Side-chain variants of a minibinder against a DUF2384 domain-containing protein

The target was a DUF2384 domain-containing protein from Pseudomonadota, with the sequence: MVQILCSHEDIMNDGSAEAIPAFGRDFEAFLSFLGGAAAPTILSPRRFCLLLSMDLQALAAAAHVHRNTISRAPAAESVQRYLRDAVRILRIGTEIAGSVEKSLFWFKNSPLPVFDYKSAQTMVSEGRTDDLVRYLLSLDAGFAG

The starting design was an 84-residue minibinder: MSAEEIRAEYKRRGEAFVARLSRALAGGEIIDRPAVQAELDRLFVDFFERSKDKPGFLRELRAASKINIDLMYRANQLFVKYPQ

Co-folded model of the target and the binder:
């Protein structure tokens, strides 16, 4: 059940043993974690999977690629396009929810009645990121500007 | 009922549900996690369907969305605190 909200102990049992920082309101720290310290233009599928409690097969399904594409060519445009679209949604979700952790949980788990109860993750997987961005921005604009 | 009143009702019901969940888990009950998710979803969907055609809907939807995220997050943290 618990994806990115698993206890620190659950995450430290990963064979790669990377500690996940607490991002809170700091979306730039989150983005730096996904892109690594030196290369912010290439997002890490492995770190994305870690944050969302996905395996590579699940990411491959969501991005409509073969899992070998992710493991052998993580910088491939098809993979990076999905990750960039997800990041666009997560940024807006962080503004609404007030933290990266809540935004990550929302992205994967929260149904959107306006979109036939699809999750934000499903909307991105279906190539409907622009529709979702427009909807989410309408909520912010209606909030008083 | 106005959209604001429906949103307030949603908040009360969601908070009551999470409070009951907290007491049950602290008391050692084994709780079906999918059922918790389903109930929180049901409460939010009820808010949405009842308020979507009312004045002020977008403002209240933003408020309810934040409440929904908070409730789901808090429920998750309870299962971390009280492992099954």
């Amino acid at each position: 059940m618990v994806q990115i909200l698993c206890s620190h102990e659950d995450i430290m049992n990963d064979g790669s043993a990377e500690a996940i920082p607490a991002f809170g309101r700091d979306f730039e720290a989150f983005l730096s974690f996904l892109g690594g310290a030196a290369a912010p233009t290439i997002l890490s599928p492995r770190r994305f999977c870690l944050l969302l409690s996905m395996d590579l097969q699940a990411l491959a399904a969501a991005a409509h690629v073969h899992r070998n594409t992710i493991s052998r060519a993580p910088a491939a445009e098809s993979v990076q396009r999905y990750l960039r679209d997800a990041v666009r949604i997560l940024r807006i979700g962080t503004e609404i929810a007030g933290s990266v952790e809540k935004s990550l949980f929302w992205f994967k788990n929260s149904p959107l009645p306006v979109f036939d109860y699809k999750s934000a993750q499903t909307m991105v997987s279906e190539g409907r990121t622009d529709d979702l961005v427009r909807y989410l921005l309408s909520l912010d604009a209606g909030f008083a500007g | 009922m106005s959209a604001e009143e429906i949103r307030a009702e949603y908040k009360r019901r969601g908070e009551a549900f999470v409070a009951r969940l907290s007491r049950a888990l602290a008391g050692g009950e084994i709780i079906d996690r999918p059922a918790v998710q389903a109930e929180l979803d049901r409460l939010f969907v009820d808010f949405f369907e009842r308020s979507k055609d009312k004045p002020g809907f977008l403002r209240e939807l933003r408020a309810a969305s934040k409440i929904n995220i908070d409730l789901m997050y808090r429920a998750n943290q309870l299962f971390v605190k009280y492992p099954q």

All structures were computer models, and the binding outcomes drawn from them were predictions rather than measurements.

The first trial made the edit R33P in helix 2 of the binder. It scored level with the starting design, which remained the reference, meaning the best design so far. The arginine had rested against target M1, whereas the proline met target L5 and the binder shifted its position, exchanging one contact near the target's N terminus for another.

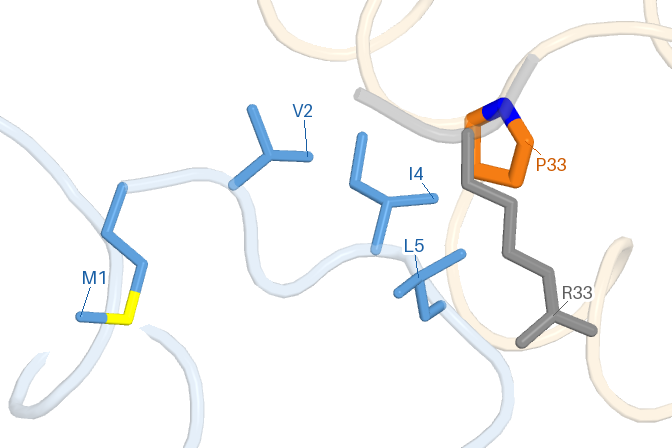
R33P near target M1 and L5, with the old side chain in gray, the new one in orange and target residues in blue. Dashes in these pictures mark polar contacts in a single prediction; a bond that most other predictions lack is treated as absent in the text.

The second trial paired F44Y in helix 2 with R62Y in helix 3, and the prediction hardly moved. Either ring at position 44 lay against target P113. Binder Y62 gave up the arginine's salt bridge to target D140, kept L139 and F143, and reached I96 as the binder settled differently. Neither edit was kept.

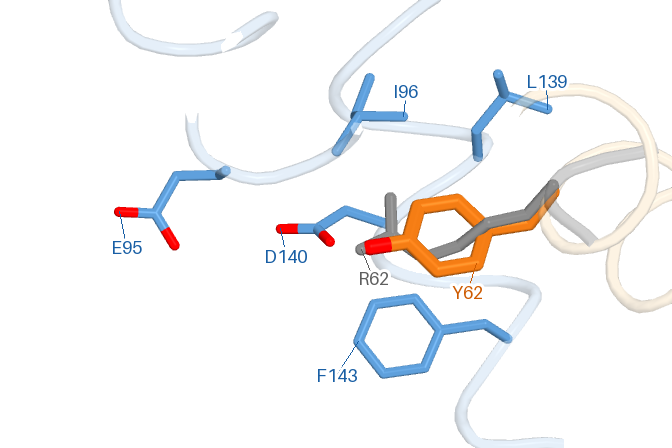
R62Y among target I96, L139, D140 and F143.

The third trial, N68E in helix 3, was predicted to bind about as well as the reference and was set aside. A glancing contact with target S110 became a hydrogen bond, but binder M72 lost its contact with target F105, so the gain and the loss may have cancelled.

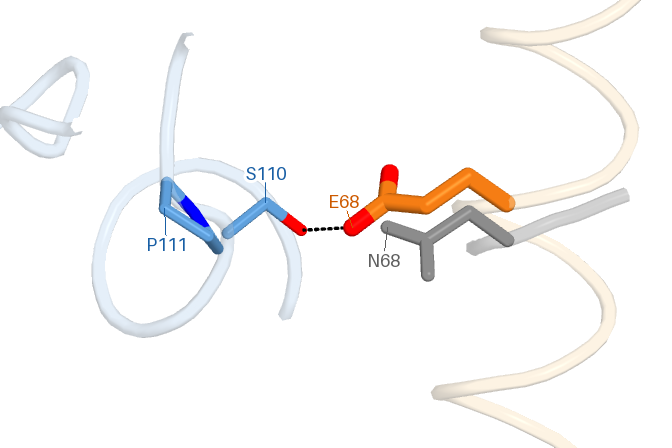
N68E beside target S110 and P111.

The fourth trial made R62Y alone and came out even, leaving the reference unchanged. The tyrosine lay against target I96, L139 and D140, without the arginine's salt bridge or its contact with F143. That charge pair therefore appeared dispensable.

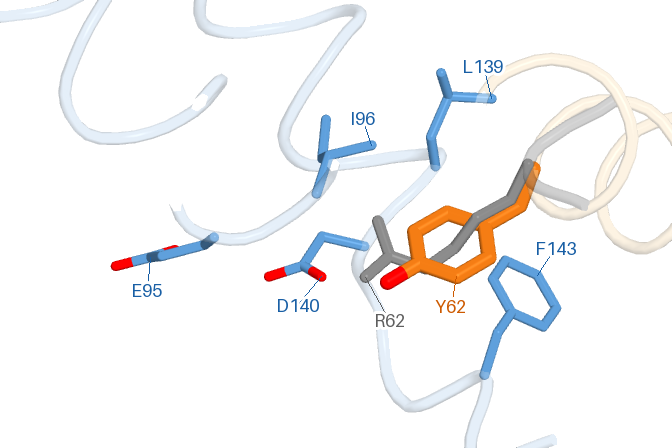
R62Y with target I96, L139, D140 and F143.

The fifth trial combined Q37H in helix 2 with N76E in helix 3; the pair was expected to hurt binding and was dropped. Binder Q37 had only grazed the target, while N76 had hydrogen-bonded to the backbone of target L5 and leaned on F105. The variant could not be placed reliably on the target, so no new contacts explained the loss, and neither edit could be blamed alone.

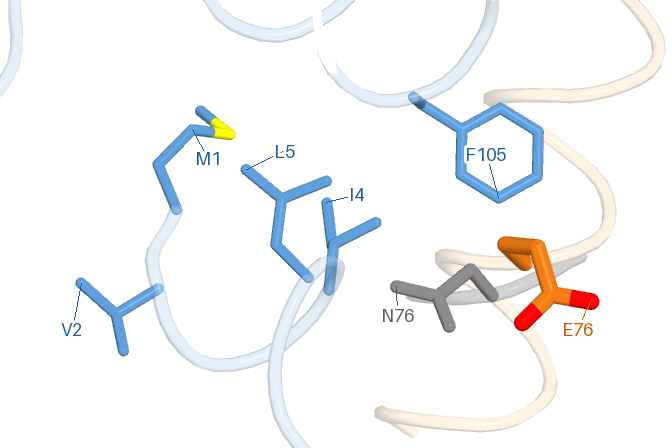
N76E near target L5 and F105.

The sixth trial joined F48R in helix 2 to R62G in helix 3 and came out ahead in the prediction, becoming the new reference. Binder F48 had touched target P113 and V114, of which arginine kept only V114. Glycine, having no side chain, lost the salt bridge to target D140 and scarcely reached L139 and F143. Elsewhere, binder Q37 replaced D41 against target P111, and binder L61 and I69 parted from target Y135 and A97, respectively. These changes, mostly losses, did not explain the gain, which belonged to the pair of edits.

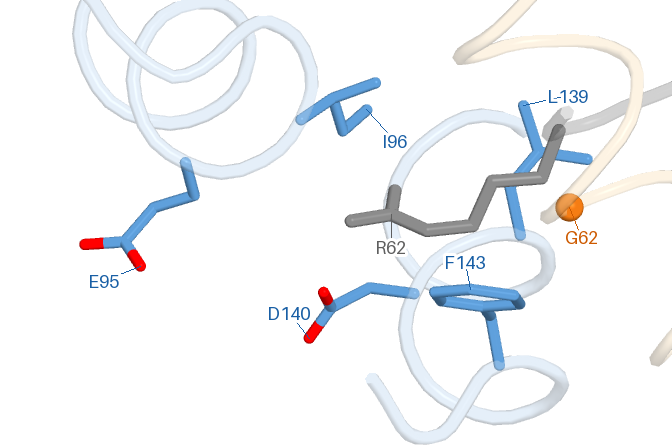
R62G facing target L139, D140 and F143.

In the seventh trial, Q37S in helix 2 and Y73F in helix 3 together scored far below the reference and were discarded. Binder Q37 had lain against target P111, and Y73 against target K102 and F105. One edit shortened a side chain and the other removed a hydroxyl, but with no dependable model of the new complex, the cause remained open.

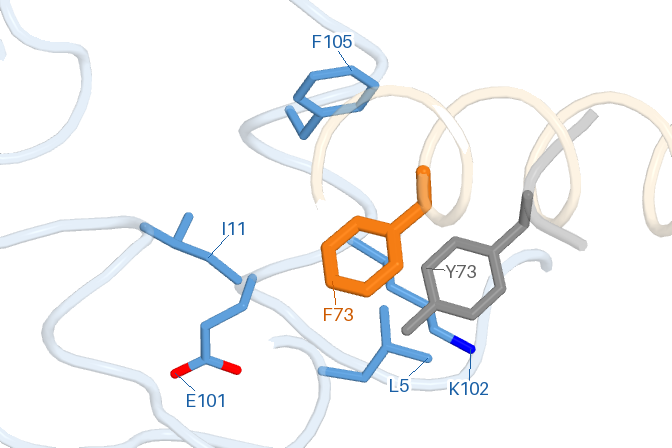
Y73F near target E101, K102 and F105.

The eighth trial, D70N in helix 3, was predicted to bind worse and was not kept. The aspartate's salt bridge with target K102 became a hydrogen bond. Asparagine is similar in size but neutral, which suggested that this version of the binder drew some benefit from the charge.

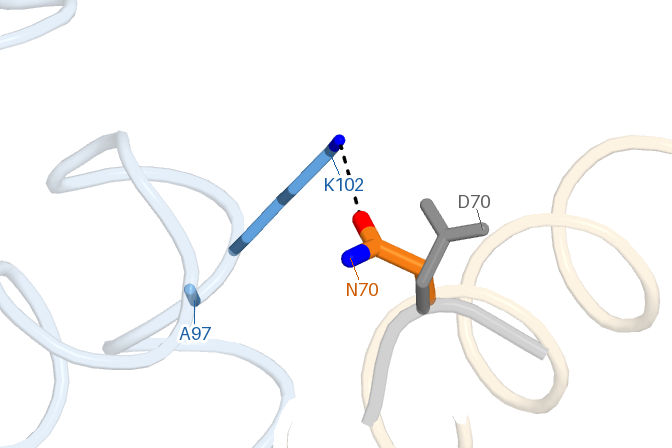
D70N with target A97 and K102.

The ninth trial, R48Y in helix 2, scored alongside the reference, so arginine stayed. The tyrosine kept the contact with target V114 and added P113, yet covering more of this loop brought no evident advantage.

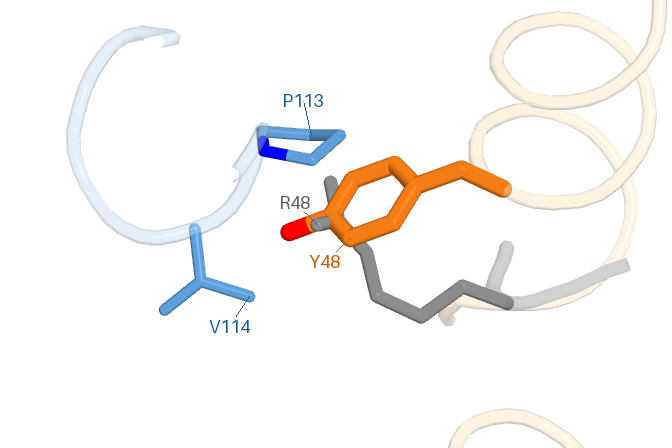
R48Y beside target P113 and V114.

The tenth trial introduced S65M in helix 3 and was far more likely to bind, by the model. The small, polar serine had only skimmed target Y135 and L139. Methionine extended to target I96, W106, L136 and F143, and its long, flexible, nonpolar side chain probably filled a hydrophobic hollow that serine had left vacant. Binder I69 also gained target I96 and binder M72 gained target P111, while R48 eased away from target V114. This variant became the reference.

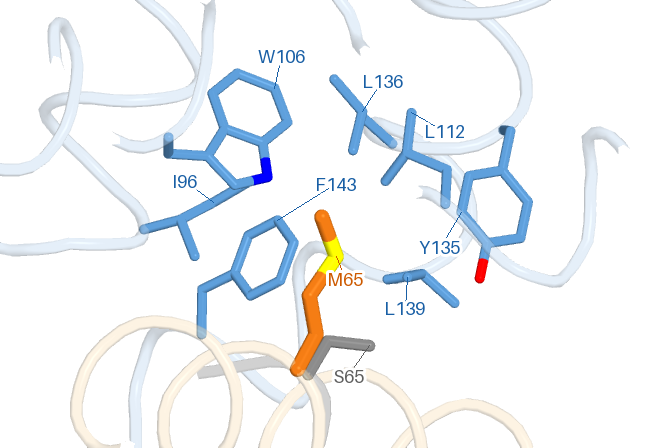
S65M among target I96, W106, Y135, L136, L139 and F143.

The eleventh trial, D41T in helix 2, scored above the reference and was carried forward. Both residues lay against target Y117. Threonine is uncharged and bears a methyl group, which may suit an aromatic neighbour better than a carboxylate that prefers water. The effect could also have been indirect, since binder Y73 gained target E101 while binder M72 drew back from target S110 and P111.

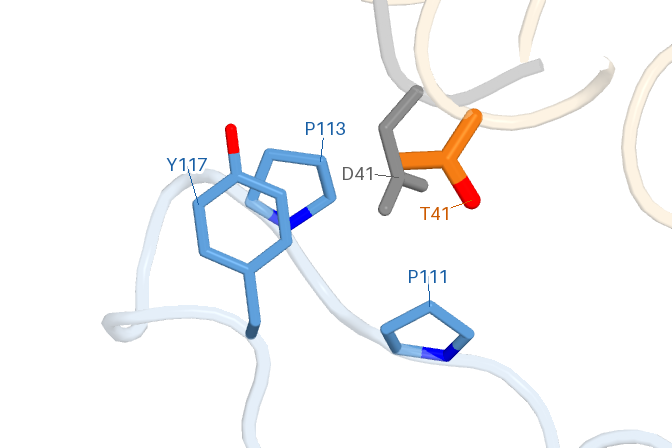
D41T near target P111, P113 and Y117.

The twelfth trial, A63L in helix 3, made little difference to the prediction and was left out. Alanine had just brushed target G142, and the larger leucine found no lasting partner, so its added nonpolar surface apparently went unused.

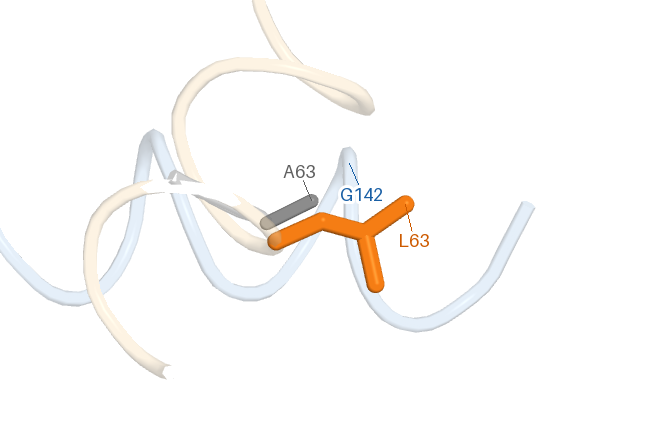
A63L and target G142.

The thirteenth trial, N76W in helix 3, came out level, and asparagine was retained. Tryptophan preserved the contact with target F105 and also reached I4. The position seemed to have room for a large ring without needing one.

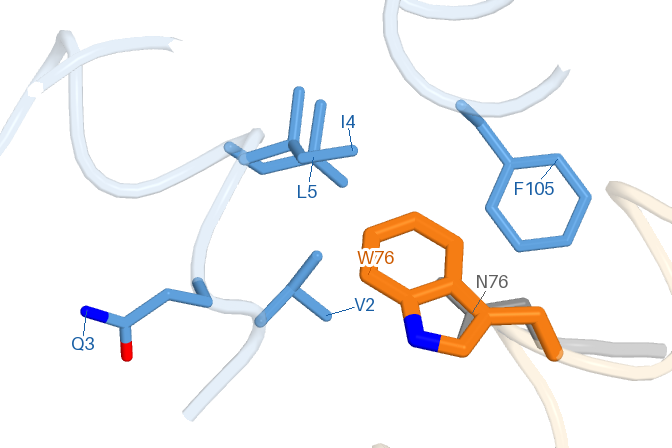
N76W near target I4, L5 and F105.

The fourteenth trial made Y73F alone; it was expected neither to help nor to hurt, and was not adopted. Phenylalanine met target E101, K102 and F105 just as tyrosine had, implying that the ring supplied these contacts. This cast suspicion on Q37S for the steep fall in the seventh trial, although the reference had since gained M65 and T41, which might have masked a need for the hydroxyl.

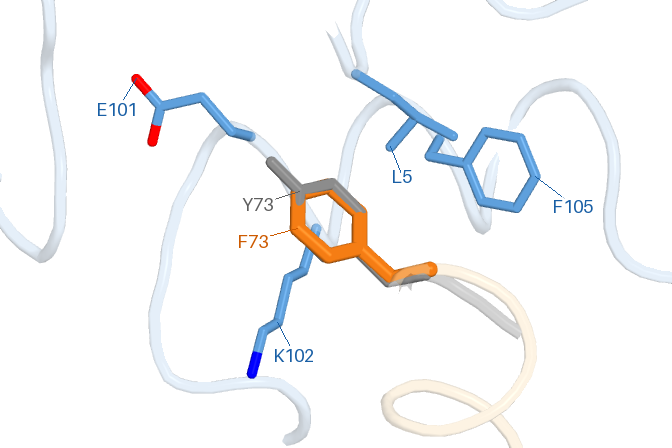
Y73F against target E101, K102 and F105.

The fifteenth trial combined R33D in helix 2 with M72R in helix 3 and roughly matched the reference in the prediction. Position 33 went from a faint contact with target L5 to none that persisted. Binder M72 had sat loosely by target F105, S110 and P111; arginine settled on P111, while binder Q37 left it. One partner for that proline may simply have replaced another, and neither edit was kept.

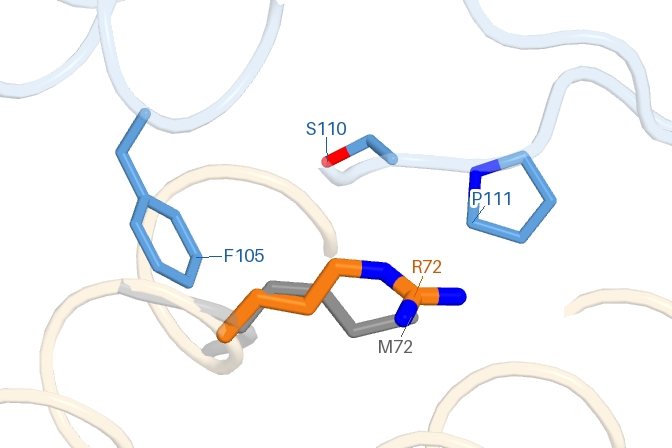
M72R beside target F105, S110 and P111.

The sixteenth trial, Q37I in helix 2, was about as likely to bind as the reference, by the model, and glutamine stayed. Isoleucine took over the contact with target P111, and binder V45 gained target Y117. The proline appeared to accept a polar or a nonpolar neighbour here.

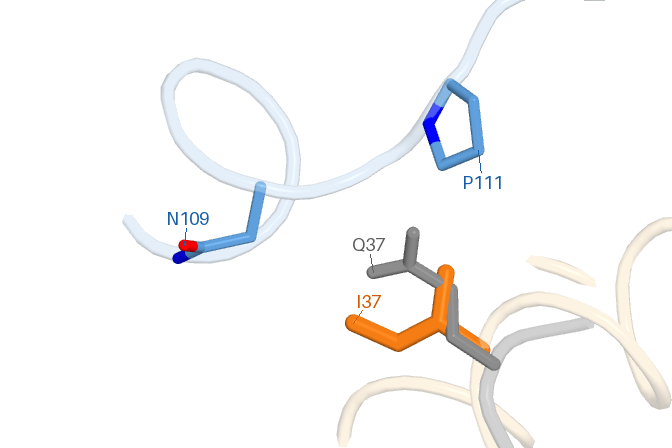
Q37I with target N109 and P111.

The seventeenth trial paired R13D in helix 1 with Q37F in helix 2 and scored on a par with the reference, which stood. Position 13 made no consistent contact with the target under either charge. At position 37, phenylalanine lay against target F105 instead of P111, apparently an even exchange.

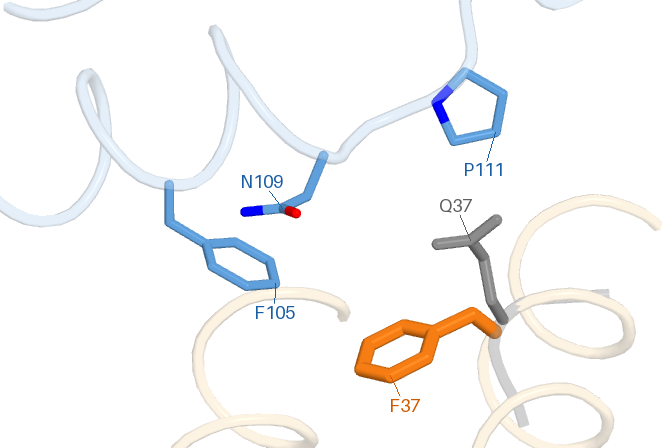
Q37F near target F105, N109 and P111.

The eighteenth trial applied D70N in helix 3 to the current reference and was predicted to bind about equally well; aspartate was retained. The salt bridge with target K102 again became a hydrogen bond, but now the asparagine also nestled against the lysine. That contact, or the support of binder M65 and T41, may have made the charge less important than in the eighth trial.

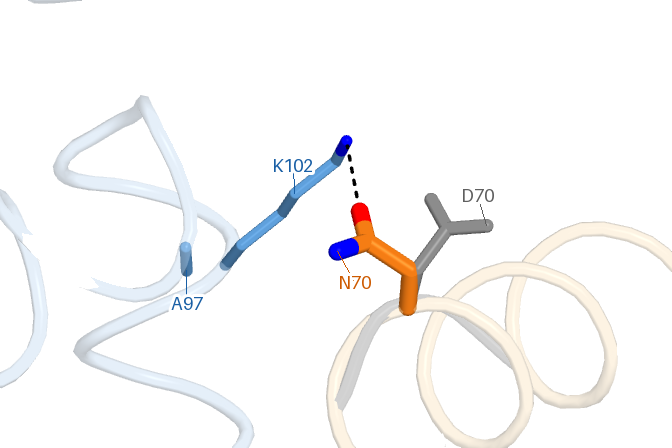
D70N beside target A97 and K102.

The nineteenth trial, R48F in helix 2, came out behind in the prediction and was rejected. Arginine had made only light contact with target P113 and V114. Phenylalanine pressed against V114, and binder V45 and M72 gained target Y117 and S110, but binder Q37 lost target P111 and I69 lost target I96. Since tyrosine had been tolerated earlier, ring size alone was an unlikely cause, and the position may prefer a side chain with a polar end. The result also suggested that F48R had contributed in the sixth trial.

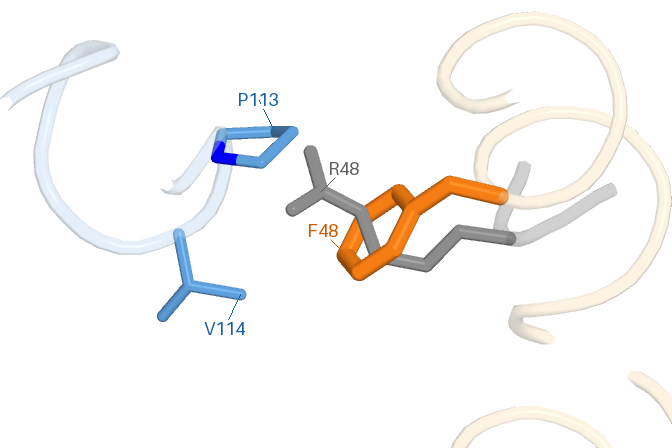
R48F with target P113 and V114.

The best design overall was that of the eleventh trial, carrying D41T, F48R, R62G and S65M. It was predicted to bind far better than the starting design, with a confidently modelled interface, and its sequence was: MSAEEIRAEYKRRGEAFVARLSRALAGGEIIDRPAVQAELTRLFVDFRERSKDKPGFLRELGAAMKINIDLMYRANQLFVKYPQ

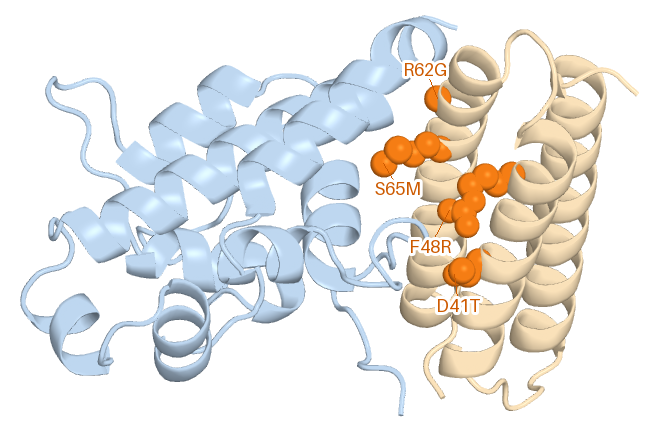
The whole final complex, with the target in pale blue, the binder in pale orange and the side chains that differ from the start as orange spheres.

Taken together, the predictions favored a binder that presented nonpolar side chains from helix 3 to the target's helices. The clearest preference was for a long hydrophobic residue at position 65, where methionine met target W106, L136 and F143 in the final model. Around it, binder L61 lay on target L139, K66 on target I96, and I69 on target I96 and W106, although these three were never varied. An aromatic ring at position 73 covered target E101, K102 and F105. An acid at position 70, opposite target K102, was the safer choice, even though asparagine sufficed in the final background.

Helix 2 ran along the target loop from P111 to Y117, with binder Q37 on P111, F44 and V45 on P113, and T41 on Y117. Here the predictions favored a small, uncharged threonine over aspartate at position 41, and arginine over phenylalanine at position 48. Larger side chains at positions 63 and 76 earned nothing, and position 62 needed no salt bridge. The predictions argued against serine at position 65, aspartate at 41 and phenylalanine at 48, and against combining Q37H with N76E or Q37S with Y73F.